Student: The target is a protein with a cyclophilin TM1367-like domain, from Vulcanisaeta. Its site consists mostly of strands and neighbouring loops.

The target sequence, possibly a single domain, is MQLSGDFRVMNVKGTDYKGIVRLEMSSESGVSLALEYPRDVIGVDIKQGDNVKVSISNEKDPNYASNWDVYMNGVVYYVGGNIIKISIGGLIMDVNNFKNDVKVGEKVYIGLKVLK

The starting 68-residue minibinder is GEEEEEERFEEALQILIRMLDQSKDDVNVIPLEKFSEETLKFFLKREFGISEKQFKKIMKRAKKILGL

Backbone model:
């Protein structure tokens, strides 16, 4: 799986979990992401209206600590017609409208960089 | 049915094995001894229909496969 792009945070919603928010982000390409984000634990604030560079890759970035504000790993557990679901330690990332050859069980690395 | 339930259990088991294996990676920023078990339990229940009774069974089996 290889996804890279700039996303705008359209919504930040509360969840049933304390300290975890649901980020909903969209790109100009029509790809959208929904991410259960453990804001309090990670300590990187991401707000509605922020622009975020996102990378999802099977390959680990050897310079991840300098290139990304948040760097995580996950497992693809669902592949549908228009949705891919990734588990990040049990927190869910939905990837909508992404057209790529993705298989259940793929290990991925997810990078987030808040722009400006 | 019992056959469908067993299939979902096996699907959940394969994903759980990969998730636990990834926790050895230094880039796992989802910390937490406190939240990890509860988070995994909710994830497996929500996405695979694994009951709380079955959670101990699936965790034990996954750890055995990984040699933990």
């Amino acid at each position: 799986m290889q996804l890279s792009g700039d996303f705008r945070v359209m919504n930040v919603k509360g969840t049933d979990y304390k300290g975890i928010v649901r980020l909903e982000m969209s790109s100009e390409s029509g790809v959208s992401l929904a991410l259960e984000y453990p804001r309090d634990v990670i300590g990187v604030d991401i707000k509605q209206g922020d622009n975020v560079k996102v990378s999802i890759s099977n390959e680990k970035d050897p310079n991840y600590a300098s290139n990304w504000d948040v760097y995580m790993n996950g497992v693809v557990y669902y592949v549908g017609g228009n949705i891919i679901k990734i588990s990040i330690g049990g927190l869910i990332m939905d990837v909508n409208n992404f057209k790529n050859d993705v298989k259940v069980g793929e290990k991925v690395y997810i990078g987030l960089k808040v722009l400006k | 049915g019992e056959e469908e339930e067993e299939e979902r259990f096996e699907e959940a088991l394969q994903i759980l094995i990969r998730m636990l294996d990834q926790s050895k990676d230094d880039v796992n920023v989802i910390p937490l001894e406190k939240f990890s078990e509860e988070t995994l339990k909710f994830f497996l229940k929500r996405e695979f229909g694994i009951s709380e009774k079955q959670f101990k069974k699936i965790m034990k089996r996954a750890k055995k496969i990984l040699g933990l």

Tutor: All structures and binding effects here are computed, not measured. Each mutant is compared with the reference, the best design so far.

Student: Take lysine in place of Glu5, glutamine in place of Glu11, and leucine in place of both Gln22 and Ile30. The glutamates have no steady contacts; Gln22 meets target Asn73, Gly74 and Lys107, and Ile30 meets target Pro38, Ile88 and Leu91. Is binding tighter or looser?

Tutor: Neither; predicted affinity roughly matches the reference, which stays. Leu22 trades a hydrogen bond to target Gly74 for packing against Val75, while Leu30 loses target Ile88. These changes may offset each other.

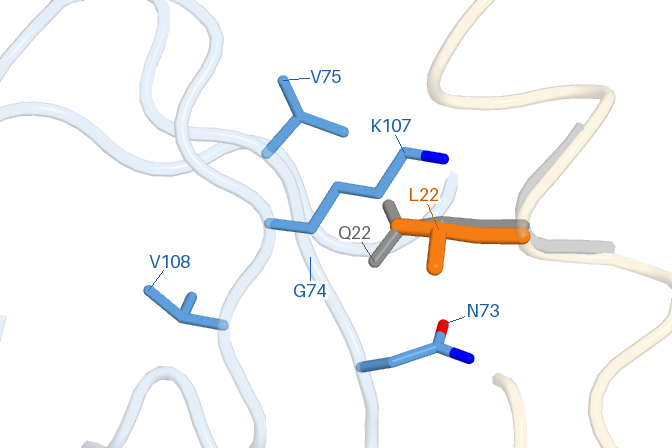
Leucine (orange) in place of Gln22 (gray), with target Asn73, Gly74, Val75 and Lys107 (blue). Throughout, dashed lines are the polar contacts of just the one model drawn; the text counts only contacts that most of the models share.

Student: Methionine replaces Ile30, and serine replaces Phe43, which rests on target Tyr77, Ser87, Gly90 and Ile92. Tell me if that compromises binding.

Tutor: Yes, predicted binding is badly compromised, with no reliable placement. Serine probably cannot fill the ring's space, though methionine may contribute.

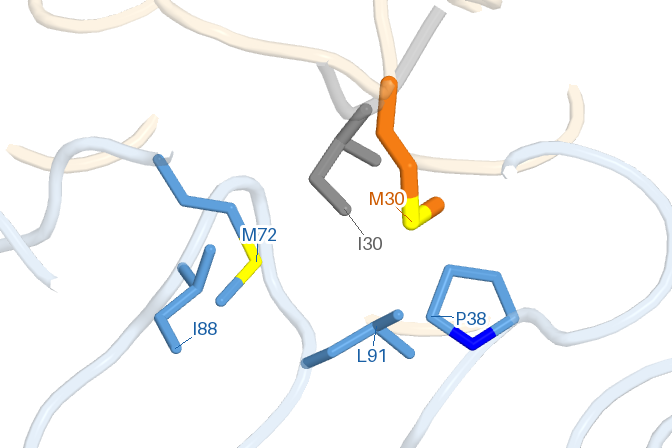
Methionine in place of Ile30, with target Pro38, Ile88 and Leu91.

Student: Isoleucine replaces Leu40, which grazes target Gly89, and serine replaces Arg46, salt-bridged to target Glu36. Does this sacrifice binding strength?

Tutor: Yes, much predicted strength is sacrificed. Losing the charge pair could matter, as could putting a beta-branched residue in a helix.

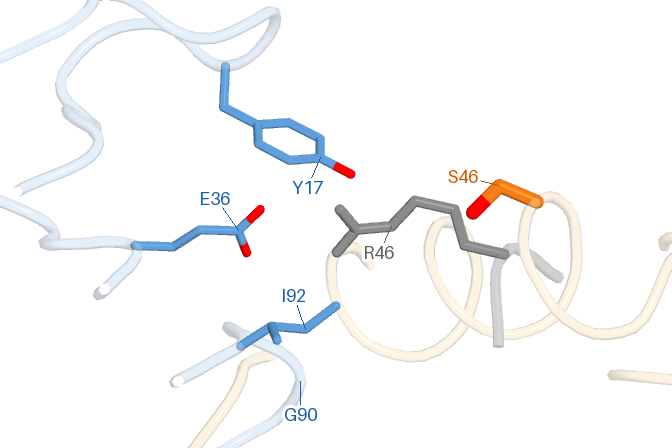
Serine in place of Arg46, overlaid on the reference pose, with target Glu36.

Student: Histidine replaces Phe43, aspartate Glu47, and leucine Phe48. All three originals touch target Tyr77, and Glu47 also pairs with target Lys85. Is the hold reduced?

Tutor: Yes, the modelled hold is greatly reduced. The pose is uncertain, but smaller side chains plausibly leave Tyr77 poorly covered.

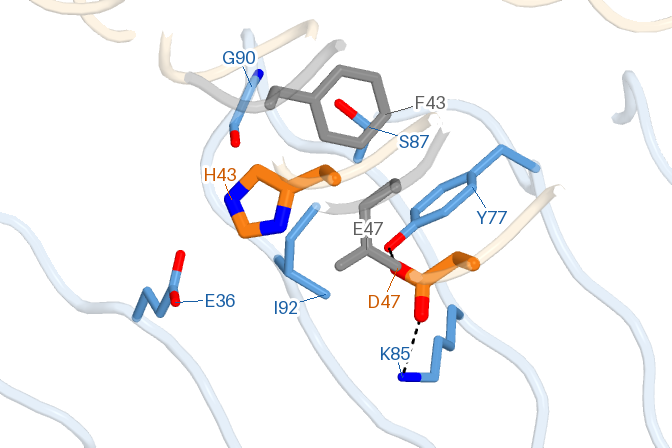
Histidine and aspartate in place of Phe43 and Glu47, with target Tyr77 and Lys85.

Student: Phenylalanine replaces Gln14, which lacks steady contacts, and glutamate replaces Asp25, which bonds with target Lys60 and Tyr109. Tighter or looser?

Tutor: Tighter, as predicted, so this becomes the reference. Phe14 reaches target Gly105. Glu25 loses the Lys60 salt bridge but both hydrogen-bonds to and lies against Tyr109. Extra buried surface at either position may explain the gain.

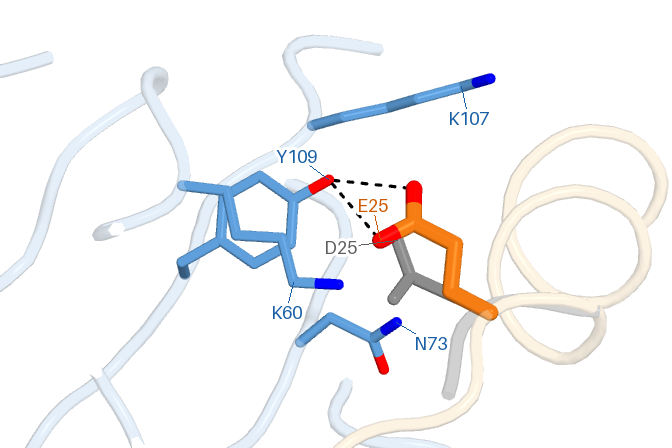
Glutamate in place of Asp25, with target Lys60 and Tyr109.

Student: Tyrosine replaces Ile15, which sits against target Val75 and Tyr77, and isoleucine replaces Leu32, which brushes target Gly89. Is binding compromised?

Tutor: Yes, severely, in the prediction, and no dependable pose emerges. Tyrosine may be too bulky there, although its effect isn't isolated.

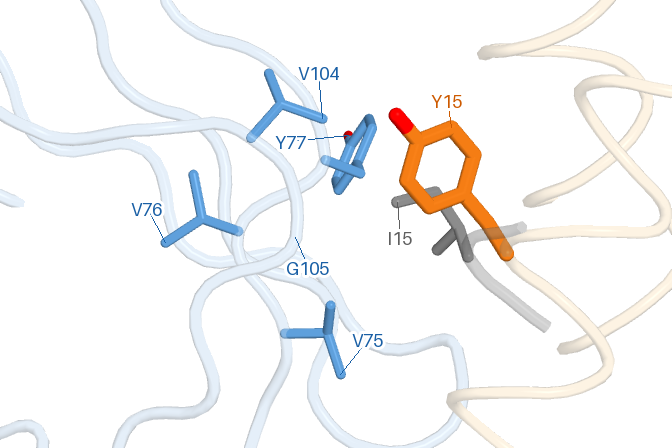
Tyrosine in place of Ile15, with target Val75 and Tyr77.

Student: Glycine replaces Ile15, isoleucine both Glu25 and Leu40, and glutamate Asp26, a loop residue lightly touching target Lys60 and Tyr64. Is strength sacrificed?

Tutor: Yes, computed strength falls sharply. Among possible causes, glycine removes packing and destabilizes helices, and Ile25's side chain cannot hydrogen-bond to target Tyr109.

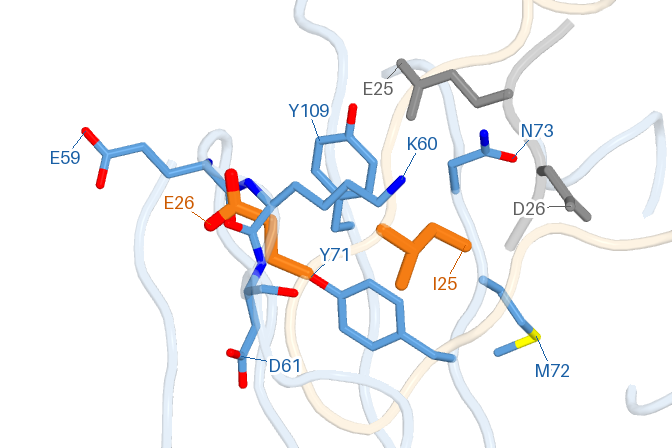
Isoleucine and glutamate in place of Glu25 and Asp26, overlaid on the reference pose, with target Lys60 and Tyr109.

Student: Phenylalanine replaces Ile30, now just skimming target Pro38, and alanine replaces Phe43. Does that reduce the hold?

Tutor: Yes, the expected hold is far weaker. Alanine probably leaves a gap beside target Tyr77 and Ile92, but again position 30 changes too.

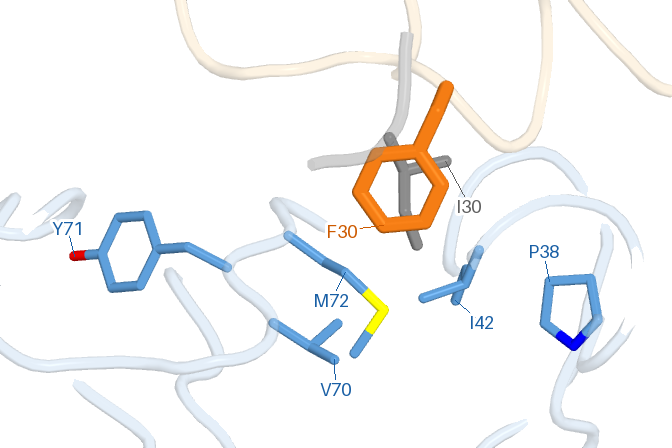
Phenylalanine in place of Ile30, with target Pro38, Ile42 and Met72.

Student: Serine replaces Met19, which lies on target Val75, Ser87 and Gly89, and valine replaces Glu25. Is this mutant tighter or looser?

Tutor: Much looser in the model, without a trustworthy pose. Both side chains may be too short to reach the former partners.

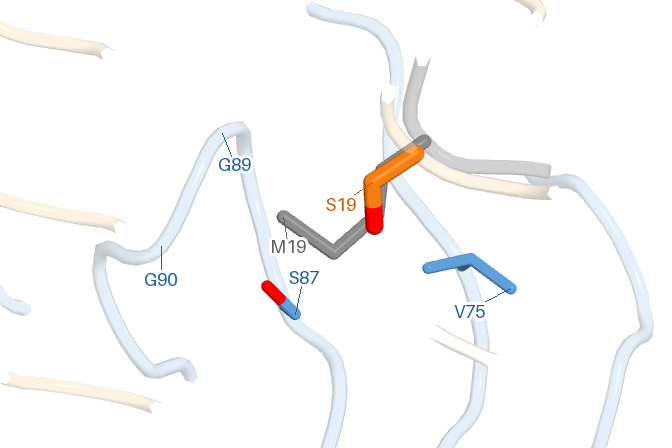
Serine in place of Met19, with target Val75, Ser87 and Gly89.

Student: Valine replaces Phe14, which touches target Gly105, and histidine replaces Phe43. Tell me if binding suffers.

Tutor: Yes, predicted binding suffers heavily. Histidine's more polar ring may suit the patch around target Ile92 poorly, and valine may forfeit the Gly105 contact.

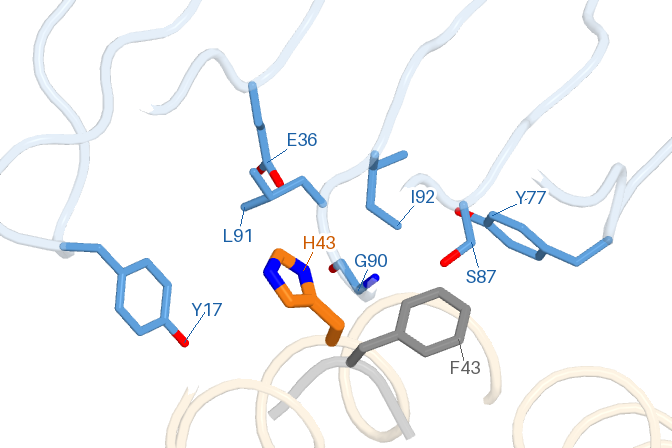
Histidine in place of Phe43, with target Tyr77, Gly90 and Ile92.

Student: Serine replaces Arg18, which stretches across target Val75, Gly105 and Lys107. Tryptophan also replaces Asp26, valine Phe43, and alanine Arg46. Does this cost strength?

Tutor: Yes, a great deal of predicted strength. Three long contacting side chains shrink together, so none can be singled out.

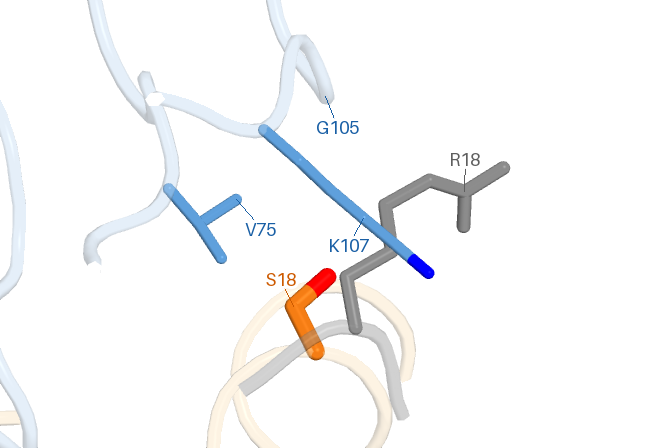
Serine in place of Arg18, overlaid on the reference pose, with target Val75, Gly105 and Lys107.

Student: Alanine replaces Asp21, paired with target Lys107; tyrosine replaces Phe35, resting on target Gly89; and glutamate replaces Arg46. Is the hold reduced?

Tutor: Yes, the computed hold drops steeply. Two salt bridges are presumably lost, and Glu46 may repel target Glu36.

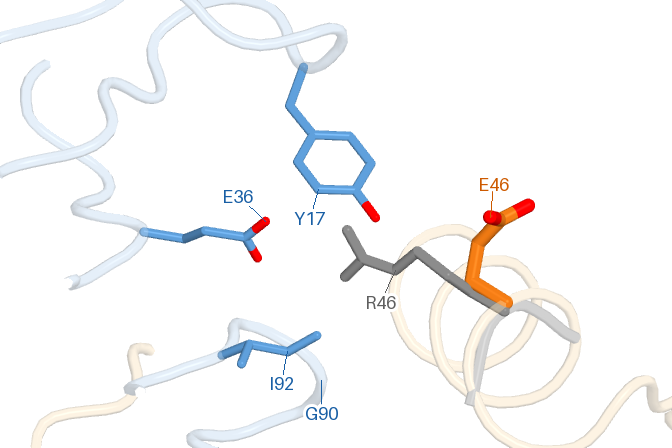
Glutamate in place of Arg46, overlaid on the reference pose, with target Glu36.

Student: Leucine replaces Gln22, hydrogen-bonded to target Gly74, and aspartate returns in place of Glu25, beside target Tyr109. Tighter or looser?

Tutor: Neither; modelled affinity is about equal, and the reference stays. Leu22 loses that bond but keeps its packing and its backbone bond to target Asn73. Asp25 regains target Lys60 while giving up packing on Tyr109, perhaps an even trade.

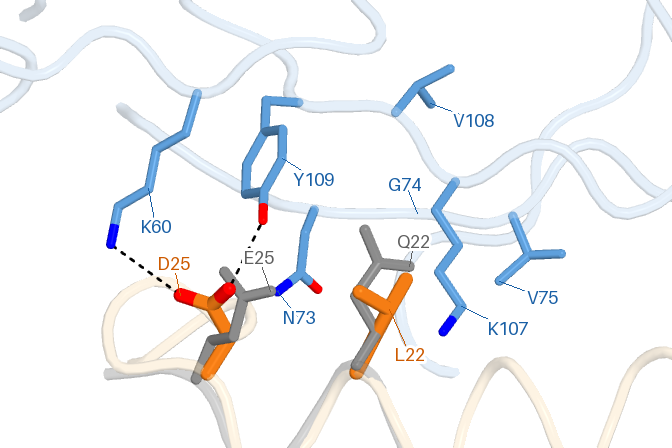
Leucine and aspartate in place of Gln22 and Glu25, with target Lys60, Asn73 and Tyr109.

Student: Alanine replaces Ile15 and aspartate Phe43, both neighbours of target Tyr77. Phenylalanine replaces Gln22, and glycine replaces Asn28, which has no steady partner. Is binding compromised?

Tutor: Yes, predicted binding is far poorer, and the placement is unresolved. Lost nonpolar packing and the cost of burying Asp43 are plausible contributors.

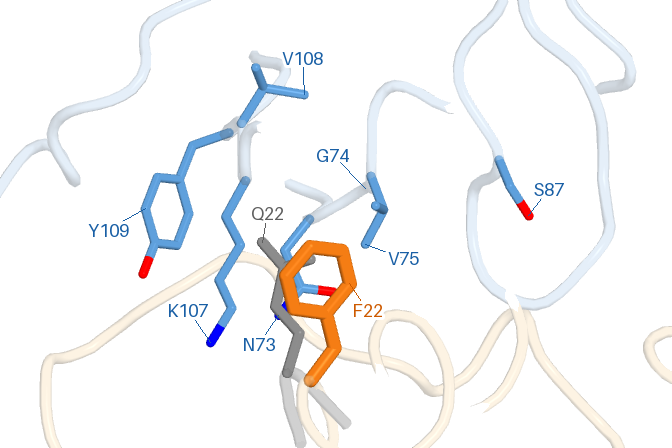
Phenylalanine in place of Gln22, overlaid on the reference pose, with target Asn73, Gly74 and Lys107.

Student: Glutamate replaces Met19, over target Val75, Ser87 and Gly89, and arginine replaces Phe42, against target Tyr17. Is strength sacrificed?

Tutor: No, predicted strength improves, and both replacements enter the reference. Glu19 still lies against Val75 and Ser87, and hydrogen-bonds to target Ser87 and the backbone of Gly89 and Gly90. Arg42 keeps the Tyr17 contact. Unlike serine, glutamate seems to combine methionine's reach with a useful polar tip, though arginine may share the credit.

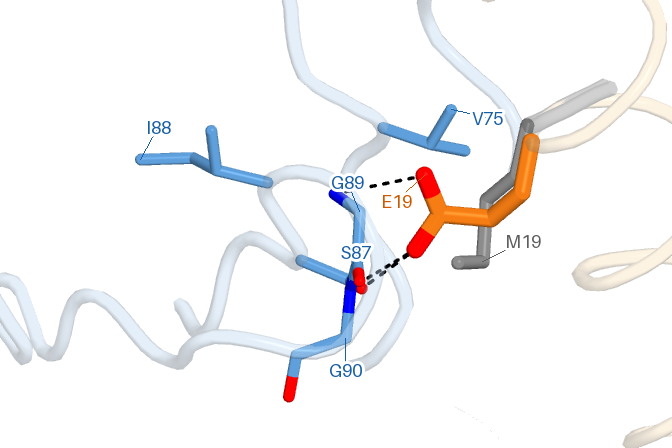
Glutamate in place of Met19, with target Ser87, Gly89 and Gly90.

Student: In the second helix, proline replaces Glu33 and phenylalanine Ser36, neither previously in steady contact. Serine replaces Thr39, which touches target Gly90 and Leu91. Does the hold weaken?

Tutor: No, the predicted hold becomes firmer, making this the reference. Phe36 covers target Gly89, and Ser39 hydrogen-bonds to that glycine's backbone. Binder Pro31 and Phe35 gain target Val41 and Tyr17 respectively, while Ile30 loses target Pro38. A closer fit around Gly89 may help, and Pro33, without steady contacts, might stiffen the helix's start.

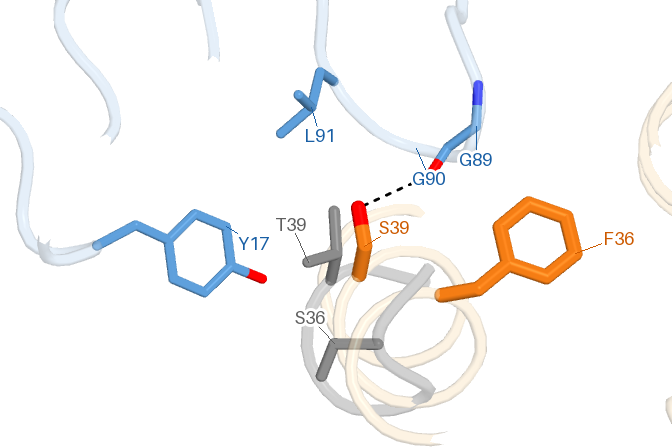
Serine and phenylalanine in place of Thr39 and Ser36, with target Gly89, Gly90 and Leu91.

Student: Arginine replaces Glu6 and lysine Arg61, both positions without steady contacts. Leucine replaces Gln22, on target Asn73 and Gly74, and proline replaces Val29, on target Ile42 and Met72. Tighter or looser?

Tutor: Tighter by prediction, so all four are kept. Pro29 meets target Met72 and Ile88; Leu22 loses the Gly74 hydrogen bond but adds target Lys107. Arg6 and Lys61 stay unengaged. Binder Glu25 loses a salt bridge to target Lys60, and Phe35 leaves target Tyr17. Since earlier Leu22 mutants are neutral, proline bracing the loop is a reasonable guess, but it isn't isolated.

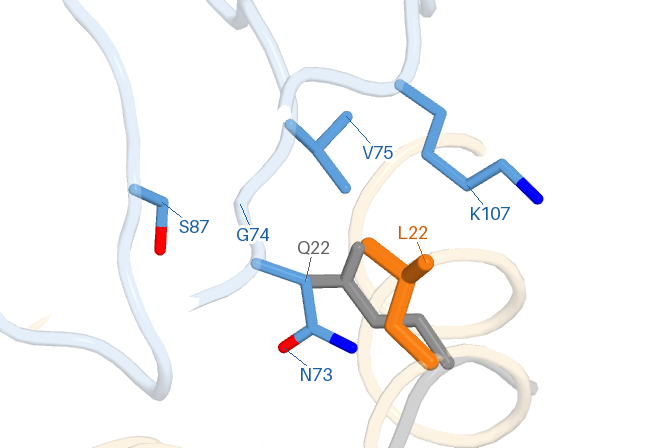
Leucine in place of Gln22, with target Asn73, Gly74 and Lys107.

Student: Which design is best overall?

Tutor: That mutant, with a confidently modelled interface and far better predicted binding than the start. It carries Arg6, Phe14, Glu19, Leu22, Glu25, Pro29, Pro33, Phe36, Ser39, Arg42 and Lys61.

Its sequence is GEEEERERFEEALFILIRELDLSKEDVNPIPLPKFFEESLKRFLKREFGISEKQFKKIMKKAKKILGL

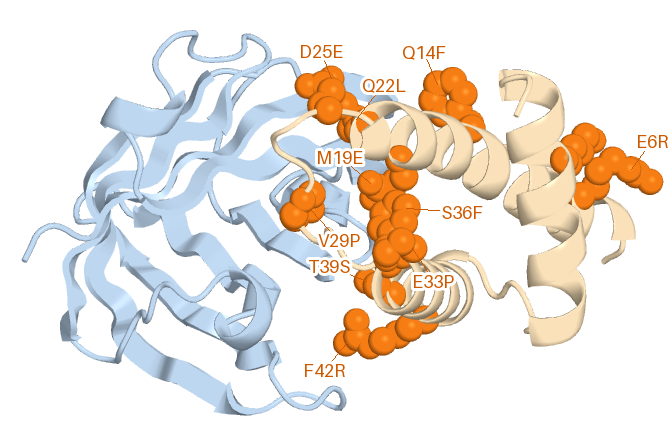
The final complex, with the target pale blue, the binder pale orange, and side chains differing from the start as orange spheres.

Student: What does this target want from a binder?

Tutor: The predictions favor nonpolar cover for target Tyr77 from Ile15, Phe43 and Phe48, with Phe14 and Arg18 over target Gly105. Around the target's Gly89–Gly90 loop, they favor hydrogen bonds from Glu19 and Ser39 beside an aromatic Phe36. Charges are complementary: Arg42 and Arg46 face target Glu36, Arg42 also reaches target Asp16, and Glu25, Asp26 and Glu47 meet target Lys107, Lys60 and Lys85. In the binder's loop, Val27 and Pro29 cover target Met72. Position 22 accepts glutamine or leucine, and position 25 either acid.

Because replacements always come in groups, individual blame is inferred. Still, the predictions argue against shrinking Phe43 or making it polar, removing Arg46's positive charge, greatly resizing Ile15, or putting a short side chain at position 19.